Client: A tyrosine on a strand of the target stands out at this site. What does a binder need around it? The target is an acyl-CoA thioesterase from Cellvibrionaceae: MSIDIITPRFCETDALGHINNVSYAAWLEQGRTGFFTRNAPHKHSPLMLVKLEINYRHESFHGTDVEVHTHLTKLGNSTFTLAQTIFQKQVVVVEAISVLVRFDSQNKRSLPFDDVSRAHWSALLK

The starting design is an 86-residue minibinder: GSSSPFSSPKVGSTEIIDPKIIEIDGKPYIQATFRVKQGDEEREATLILDFDTGELVDAKSDNPSFIKEAYEMMKYIFRLYYPKSN

Backbone model:
Amino acid sequence: MSIDIITPRFCETDALGHINNVSYAAWLEQGRTGFFTRNAPHKHSPLMLVKLEINYRHESFHGTDVEVHTHLTKLGNSTFTLAQTIFQKQVVVVEAISVLVRFDSQNKRSLPFDDVSRAHWSALLK
Amino acid sequence: GSSSPFSSPKVGSTEIIDPKIIEIDGKPYIQATFRVKQGDEEREATLILDFDTGELVDAKSDNPSFIKEAYEMMKYIFRLYYPKSN
């Protein structure tokens, strides 16, 4: 589990002052990057996104920080499933699910977890 | 009229459908379809990006104004596909 605190910028809003879809995608990416930076070994494989679903639950606004919560919900043979929630003032504004595959970019193939890596990541399942 | 380059979120969803690596003339590309459902609106775009640079090579959509939004979102997905070493 990890939490990223983001200060929304005025440029991330539309004419009505609501945060736009592209900004939510950016915040979710920052949360995923934060999760892997905090929890991955110093060397890790590239990742490829194979599923992203973003559910918009409530508008949010510039002027109040947001929290992006990211946690690991599932490990497949070569995949991570992450669940993410964006809060502003304790209101859920976005929920998202992403599936990322460990990827060998030279051979263009998925990279299964070995026993050590699986054990490491399994301890973070929520 | 002309739509904003980025829409305000209403209750709804964005999905990335069938992302895959394809090969054209020996070079790799990423193909993916974006579908957004918000309120009564649905928008969809299929994008092809250069695997190495992330630049948009091709796009197809019944809603051409959505292509820019989909491409901007894909940059954050493409960045995850090739995480930089620290």

Consultant: Every structure and binding outcome here is computed, not measured. That tyrosine is the target's Tyr56. The binder's first strand pairs with the target's backbone at Leu52, Ile54 and Tyr56, while its helix lies against the target helix carrying Val22, Ala25 and Glu29. Each round makes several swaps in the current lead, the best binder so far.

Client: Take S8Q/P9I/I21V/Y81V. In the binder's loop, Ser8 hydrogen-bonds to target Asp14, and Pro9 rests on target Asn20, Tyr24 and Tyr56. Binder Ile21 meets target Met48 and Phe103, and binder Tyr81 meets target Leu47.

Consultant: By the model, this is less likely to bind than the start. The new loop residues move toward target Glu59, and binder Val21 only grazes Met48, though Val81 keeps its hold on Leu47. Lost packing in the loop and at position 21 may be the cost.

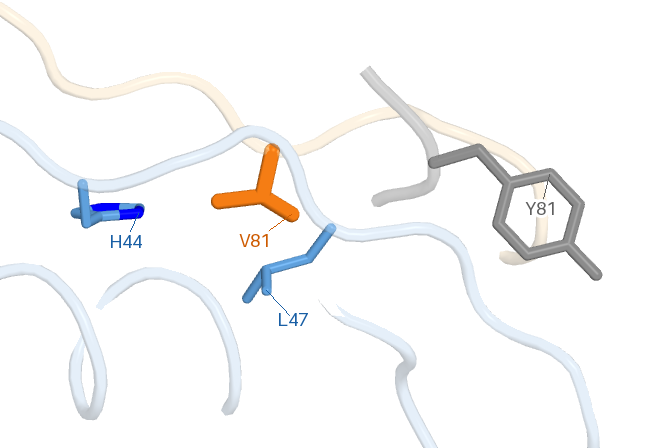
Y81V near target His44 and Leu47, with the old binder overlaid on the new pose, the old side chain gray, the new one orange and target residues blue. Only one of the repeated predictions is pictured each time, with dashes for its possible hydrogen bonds; the text counts only contacts that most of the models share.

Client: What about S7Q/T14M/I17S/L80S? Binder Ser7 makes a backbone bond with target Asn21, Thr14 hydrogen-bonds to target Tyr56, Ile17 has no steady partner, and Leu80 leans on target Arg32 and Leu100.

Consultant: The model rates it less likely to bind. Binder Met14 keeps the strand pairing but has no hydroxyl for Tyr56, and Ser80 gives up the leucine's packing. Binder Gln38 also loses its hydrogen bond to target Asn21. Any of these could contribute.

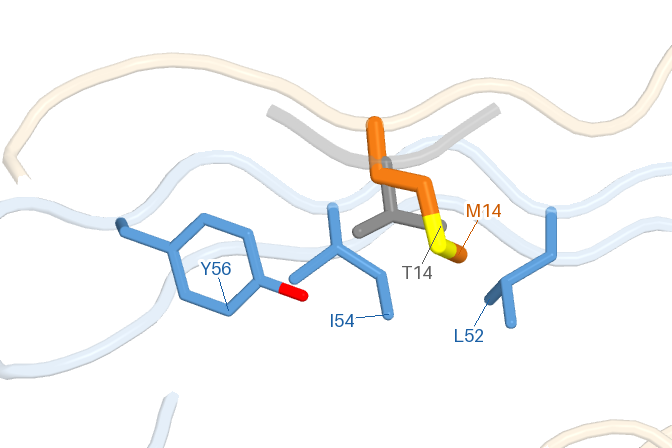
T14M beside target Leu52, Ile54 and Tyr56.

Client: And F6L/K10Y/P28L/Y76V? Binder Phe6 touches target Asn20 and Val22, Lys10 grazes target Tyr56, Pro28 meets target Lys108, and Tyr76 spans target Val22, Ala25, Ala26 and Glu29.

Consultant: This is more likely to bind, by the model, and all four swaps enter the current lead. Binder Tyr10 hydrogen-bonds to target Asp14 and His18, while Val76 sits compactly on the two alanines. Binder Leu28 stays on Lys108, and Leu6 comes away. The new loop bonds or the smaller helix residue may help, but their effects can't be separated.

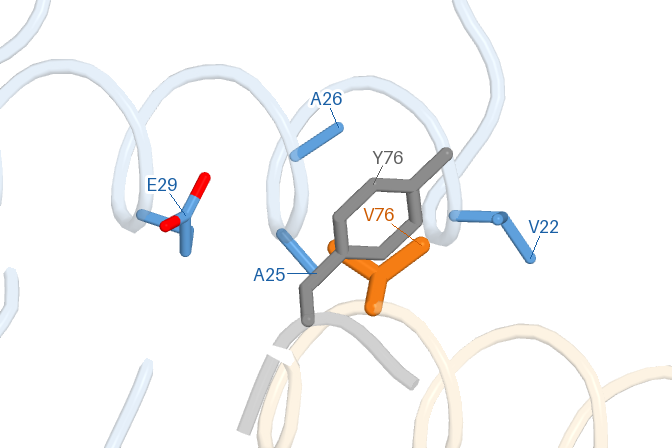
Y76V against target Val22, Ala25, Ala26 and Glu29.

Client: How does T14M/M73I/L80N/Y82K fare? Besides Thr14's bond to target Tyr56, binder Met73 touches target Val22, Leu80 now only brushes the area around target Glu29, and Tyr82 rests on target Pro46.

Consultant: Binding becomes far less likely in the model. Binder Asn80 gains hydrogen bonds to target Glu29 and Thr33, and Ile73 adds target Ala25, but Lys82 finds no partner. The binder's Thr14 and Gln38 side-chain bonds vanish again, which suggests that new bonds elsewhere don't replace them.

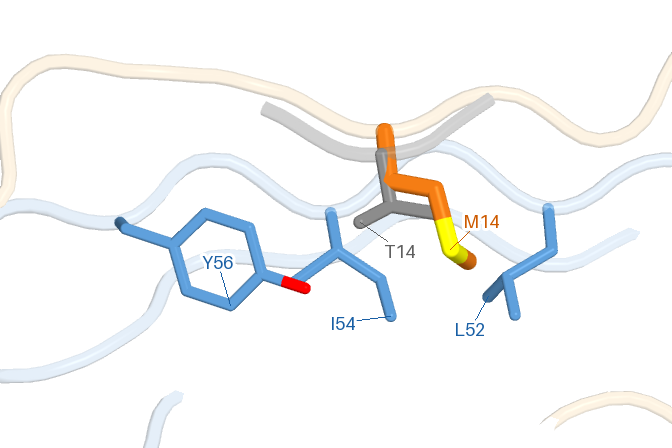
T14M with target Leu52, Ile54 and Tyr56 drawn.

Client: Consider V11Y/P19W/R43E/Y82H. Binder Val11 skims target Tyr56 and Arg57, Pro19 sits on target Val50, Arg43 grazes target Asn21, and Tyr82 meets target Pro46.

Consultant: It is predicted less likely to bind. Binder Tyr11 adds a backbone bond to Tyr56, and Trp19 reaches target Met48. However, binder Tyr10 loses its hydrogen bonds, and positions 43 and 82 lose contact. A bulky neighbor may pull Tyr10 out of place.

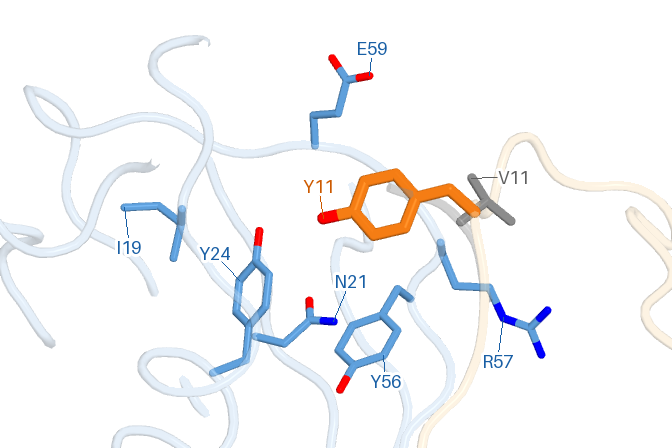
V11Y among target residues including Tyr56, Arg57 and Glu59.

Client: What happens with G12S/K20M/I21F/Y81M? Binder Gly12 pairs with target Tyr56, Lys20 brushes target Met48, Ile21 lies against target Met48 and Phe103, and Tyr81 skims target Pro46 and Leu47.

Consultant: The model finds it far less likely to bind. The binder shifts, with Ser12 still paired, Phe21 losing target Phe103, and Met81 moving onto target Leu49. Binder Tyr10's hydrogen bonds break too. Extra bulk at 12 or 21 might disturb how the strands sit.

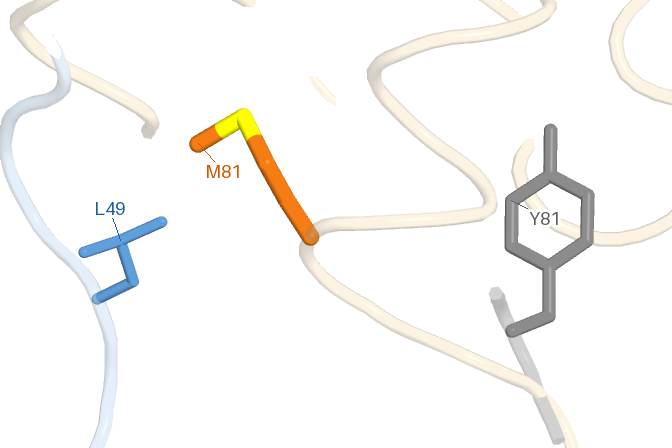
Y81M near target Leu49, with the old binder overlaid on the new pose.

Client: And R43Q/I77V/L80N/Y82D? In the binder's helix, Ile77 nestles against target Ala25, Leu49 and Leu52. Binder Arg43 and Leu80 make glancing contacts, and Tyr82 covers target Pro46.

Consultant: Less likely to bind, according to the model. Binder Val77 keeps both leucines but no longer reaches Ala25, the other new residues have no steady partners, and Tyr10's bonds go. Thinner hydrophobic packing is a plausible reason.

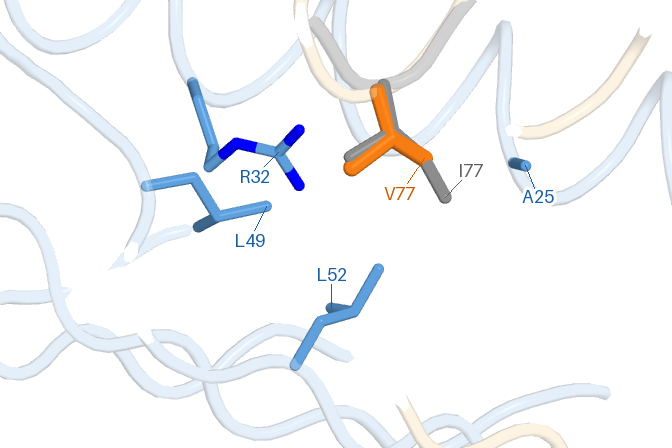
I77V beside target Ala25, Arg32, Leu49 and Leu52.

Client: What of Y10N/G12M/I16Q/R79N? Binder Tyr10 bonds to target Asp14 and His18, binder Gly12 and Ile16 pair with the target strand, and binder Arg79 forms a salt bridge with target Glu29.

Consultant: That design comes out far less likely to bind in the model. None of the new residues holds a contact, the binder moves, and even its unchanged Thr14 comes unpaired. Crowding at 12 and a polar group facing target Leu52 probably disrupt the strand pairing.

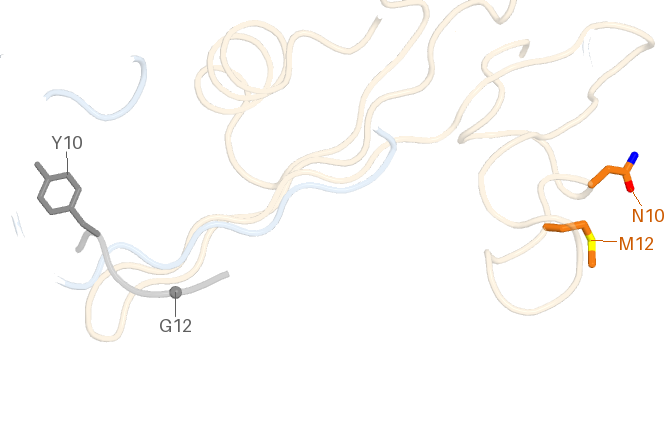
Y10N/G12M, with the old binder overlaid on the new pose.

Client: How about Y10V/S13T/I16M/L80H? Binder Tyr10 has those same bonds, Ser13 skims the target strand, Ile16 lies on target Leu52, and Leu80 brushes target Glu29 and its surroundings.

Consultant: The model makes this more likely to bind, so it becomes the current lead. In a shifted pose, binder Met16 keeps its backbone bond and stretches across target Leu49, Val50, Lys51 and Leu52. Binder His80 hydrogen-bonds to Glu29, and Thr13 changes little. Binder Val10 merely grazes target Tyr56, so Tyr10's bonds are dispensable here. Flexible methionine filling a mostly hydrophobic patch may explain the gain, though no variant isolates it.

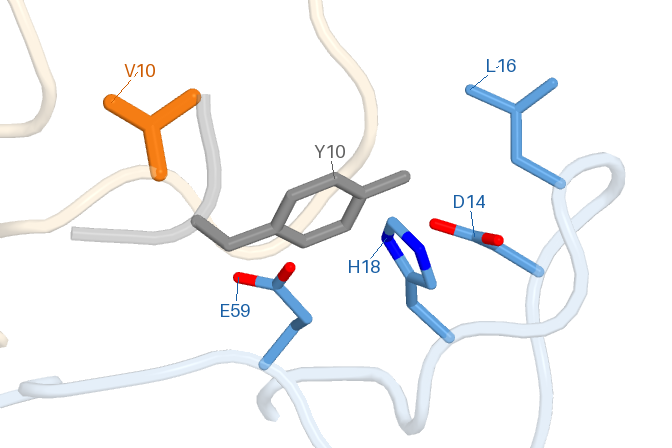
Y10V with target Asp14, Leu16, His18 and Glu59.

Client: From there, what does S7L/S8V/T14V/Y81L do? Binder Ser7 brushes target Leu16, Ser8 has a backbone hydrogen bond with target His18, Thr14 bonds to target Tyr56, and Tyr81 covers target Leu47 and Met48.

Consultant: It leaves the design far less likely to bind, by the model. Binder Val14 matches threonine's shape and stays paired, but cannot hydrogen-bond to Tyr56. That points to the hydroxyl, although the His18 bond, the Leu47 packing and binder His80's bond also disappear.

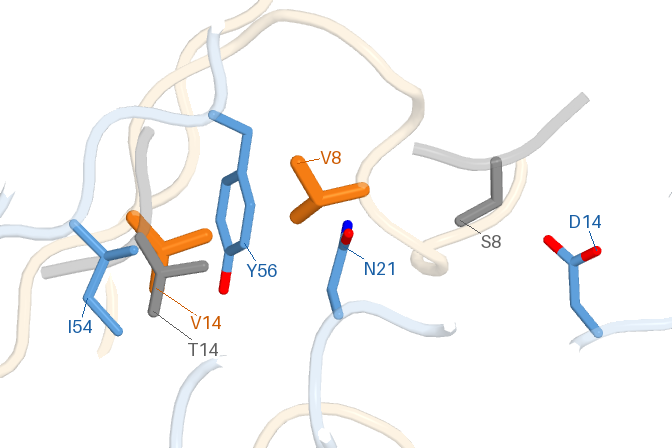
S8V/T14V near target Asp14, Asn21, Ile54 and Tyr56.

Client: And S7W/T13I/I77N/F78A? Binder Ser7 and Thr13 touch lightly, Ile77 rests on target Leu49 and Leu52, and binder Phe78 shares Leu49.

Consultant: The prediction is that it's less likely to bind. The pose changes, with binder Trp7 settling on target Leu16, and Ile13 on target Glu53 and Asn55. Binder Asn77 bonds to target Arg32 but leaves Leu52, as does Met16, and Ala78 loses contact. Uncovering the target's leucines seems to outweigh the additions.

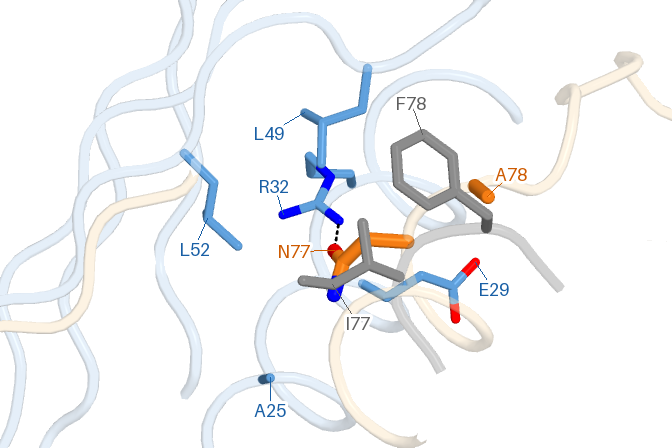
I77N/F78A beside target Ala25, Glu29, Arg32, Leu49 and Leu52.

Client: Take L6M/T14I/E23L/Q38L. Binder Leu6 grazes target Leu16, Thr14 bonds to target Tyr56, Glu23 forms a salt bridge with target Lys108, and Gln38 bonds to target Asn21.

Consultant: By the model, binding is far less likely. Binder Ile14 fits against target Asn21, Ile54 and Tyr56, but Leu38 hardly reaches Asn21, and all three polar links are gone. Hydrophobic contact appears to be a poor substitute for them.

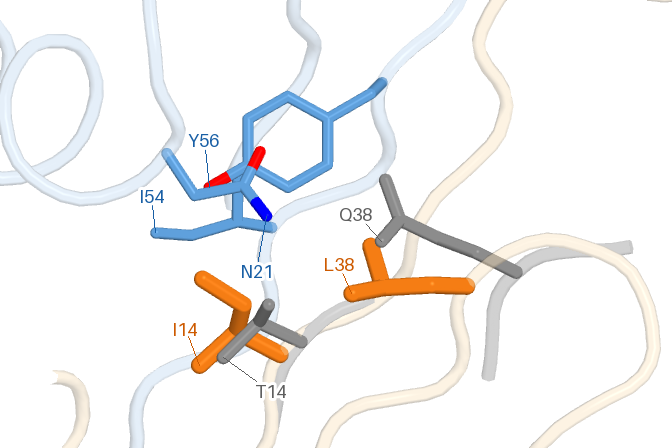
T14I/Q38L near target Asn21, Ile54 and Tyr56.

Client: What about T14I/E23R/Q38F/R79M? That involves the same three links, plus binder Arg79's salt bridge with target Glu29.

Consultant: This too is modelled as far less likely to bind. The binder shifts, its Phe38 lying on target Asn21 and Tyr56 and its Met79 on target Leu100. Binder Arg23 brings a like charge toward target Lys108. Losing those hydrogen bonds and both salt bridges is the probable cause.

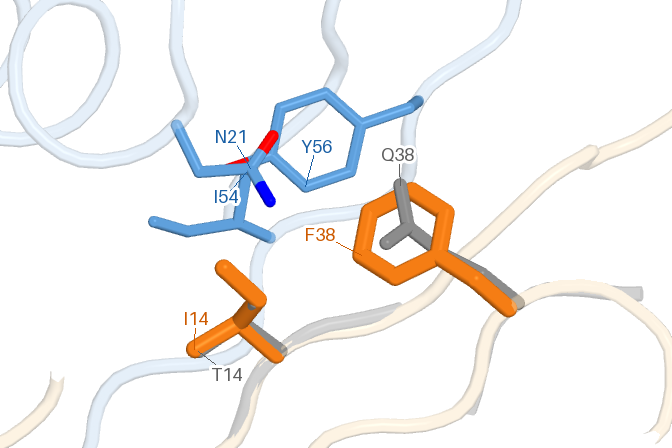
T14I/Q38F near target Asn21, Ile54 and Tyr56.

Client: And S8G/G12E/Q38A/I77R? Binder Ser8 bonds with target His18, Gly12 with target Tyr56 and Gln38 with target Asn21, while Ile77 covers target Leu49 and Leu52.

Consultant: Far less likely to bind, says the model. It cannot place the binder reliably, so no contacts explain the result. On general chemistry, a charged arginine would sit poorly against two leucines.

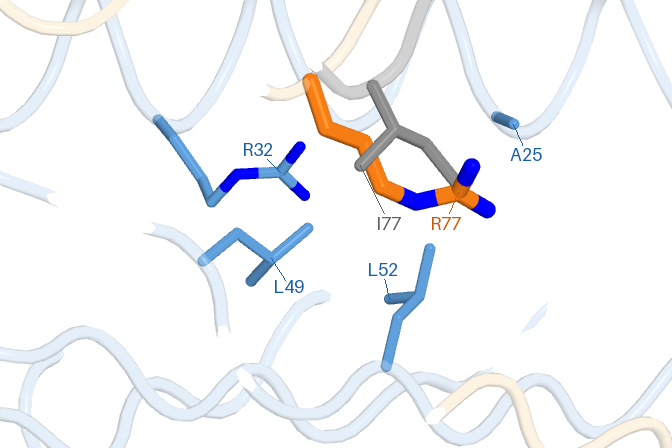
I77R with target Ala25, Arg32, Leu49 and Leu52.

Client: How does S7N/V11L/T14A/R79Y do? Binder Ser7 and Val11 touch lightly, Thr14 bonds to target Tyr56, and Arg79 pairs with target Glu29.

Consultant: The model judges it far less likely to bind. In an altered pose, binder Leu11 gains a backbone bond to Tyr56 and Ala14 stays paired, but Tyr79 has no partner. The missing hydroxyl and salt bridge may be responsible, along with the loss of binder Gln38's bond.

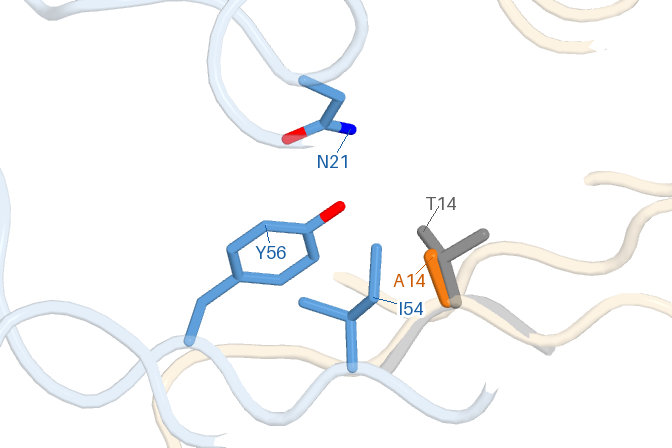
T14A beside target Asn21, Ile54 and Tyr56.

Client: What about S7K/S8P/T14L/I24K? Binder Ser7 skims target Leu16, Ser8 bonds with target His18, Thr14 bonds to target Tyr56, and Ile24 has no steady contact.

Consultant: This round's design is far less likely to bind in the model. Neither new lysine engages, and binder Pro8 loses His18. Binder Leu14 keeps the packing and pairing without the side-chain bond, and Gln38's bond to target Asn21 breaks. These polar links again seem to matter.

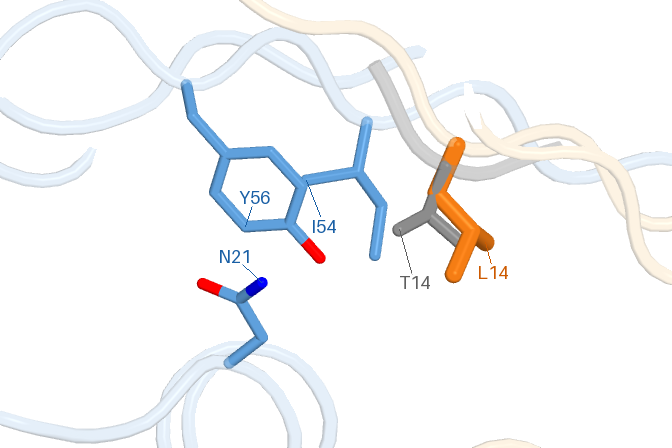
T14L beside target Asn21, Ile54 and Tyr56.

Client: Which design is best overall?

Consultant: The lead from round nine, which the model finds far more likely to bind than the start. It carries F6L/K10V/S13T/I16M/P28L/Y76V/L80H, and its interface is confidently predicted: GSSSPLSSPVVGTTEMIDPKIIEIDGKLYIQATFRVKQGDEEREATLILDFDTGELVDAKSDNPSFIKEAYEMMKVIFRHYYPKSN

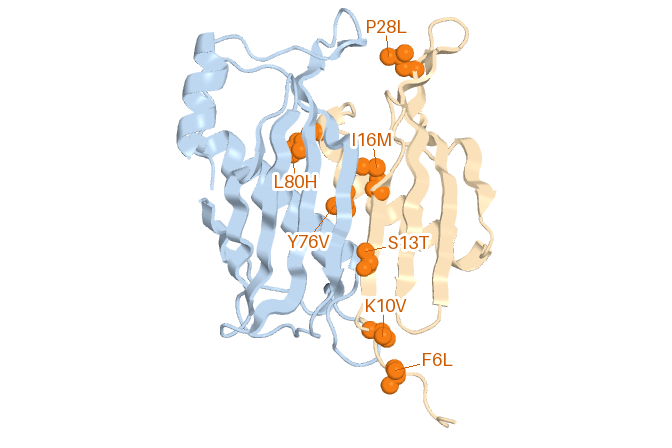
The whole final complex, with the target pale blue, the binder pale orange and side chains that differ from the start as orange spheres.

Client: So what does this target want from a binder?

Consultant: The swaps come in groups, so individual preferences are inferences. The predictions favor a binder strand paired along target Leu52 to Tyr56, with glycine at 12, threonine at 14 and a hydrophobic residue such as methionine at 16. Every replacement of binder Thr14 loses the Tyr56 hydrogen bond and belongs to a design predicted less likely to bind.

They also favor hydrophobic cover, with binder Ile21 on target Met48 and Phe103, binder Ile77 and Phe78 around target Leu49, and binder Tyr81 on target Leu47 and Met48. A small valine suffices at 76. The preferred polar partners are binder Gln38 for target Asn21, binder Glu23 for target Lys108, and binder Arg79 and His80 for target Glu29. They disfavor adding a side chain at 12, shrinking 77 or making it polar, and trading matched hydrogen bonds or salt bridges for hydrophobic bulk.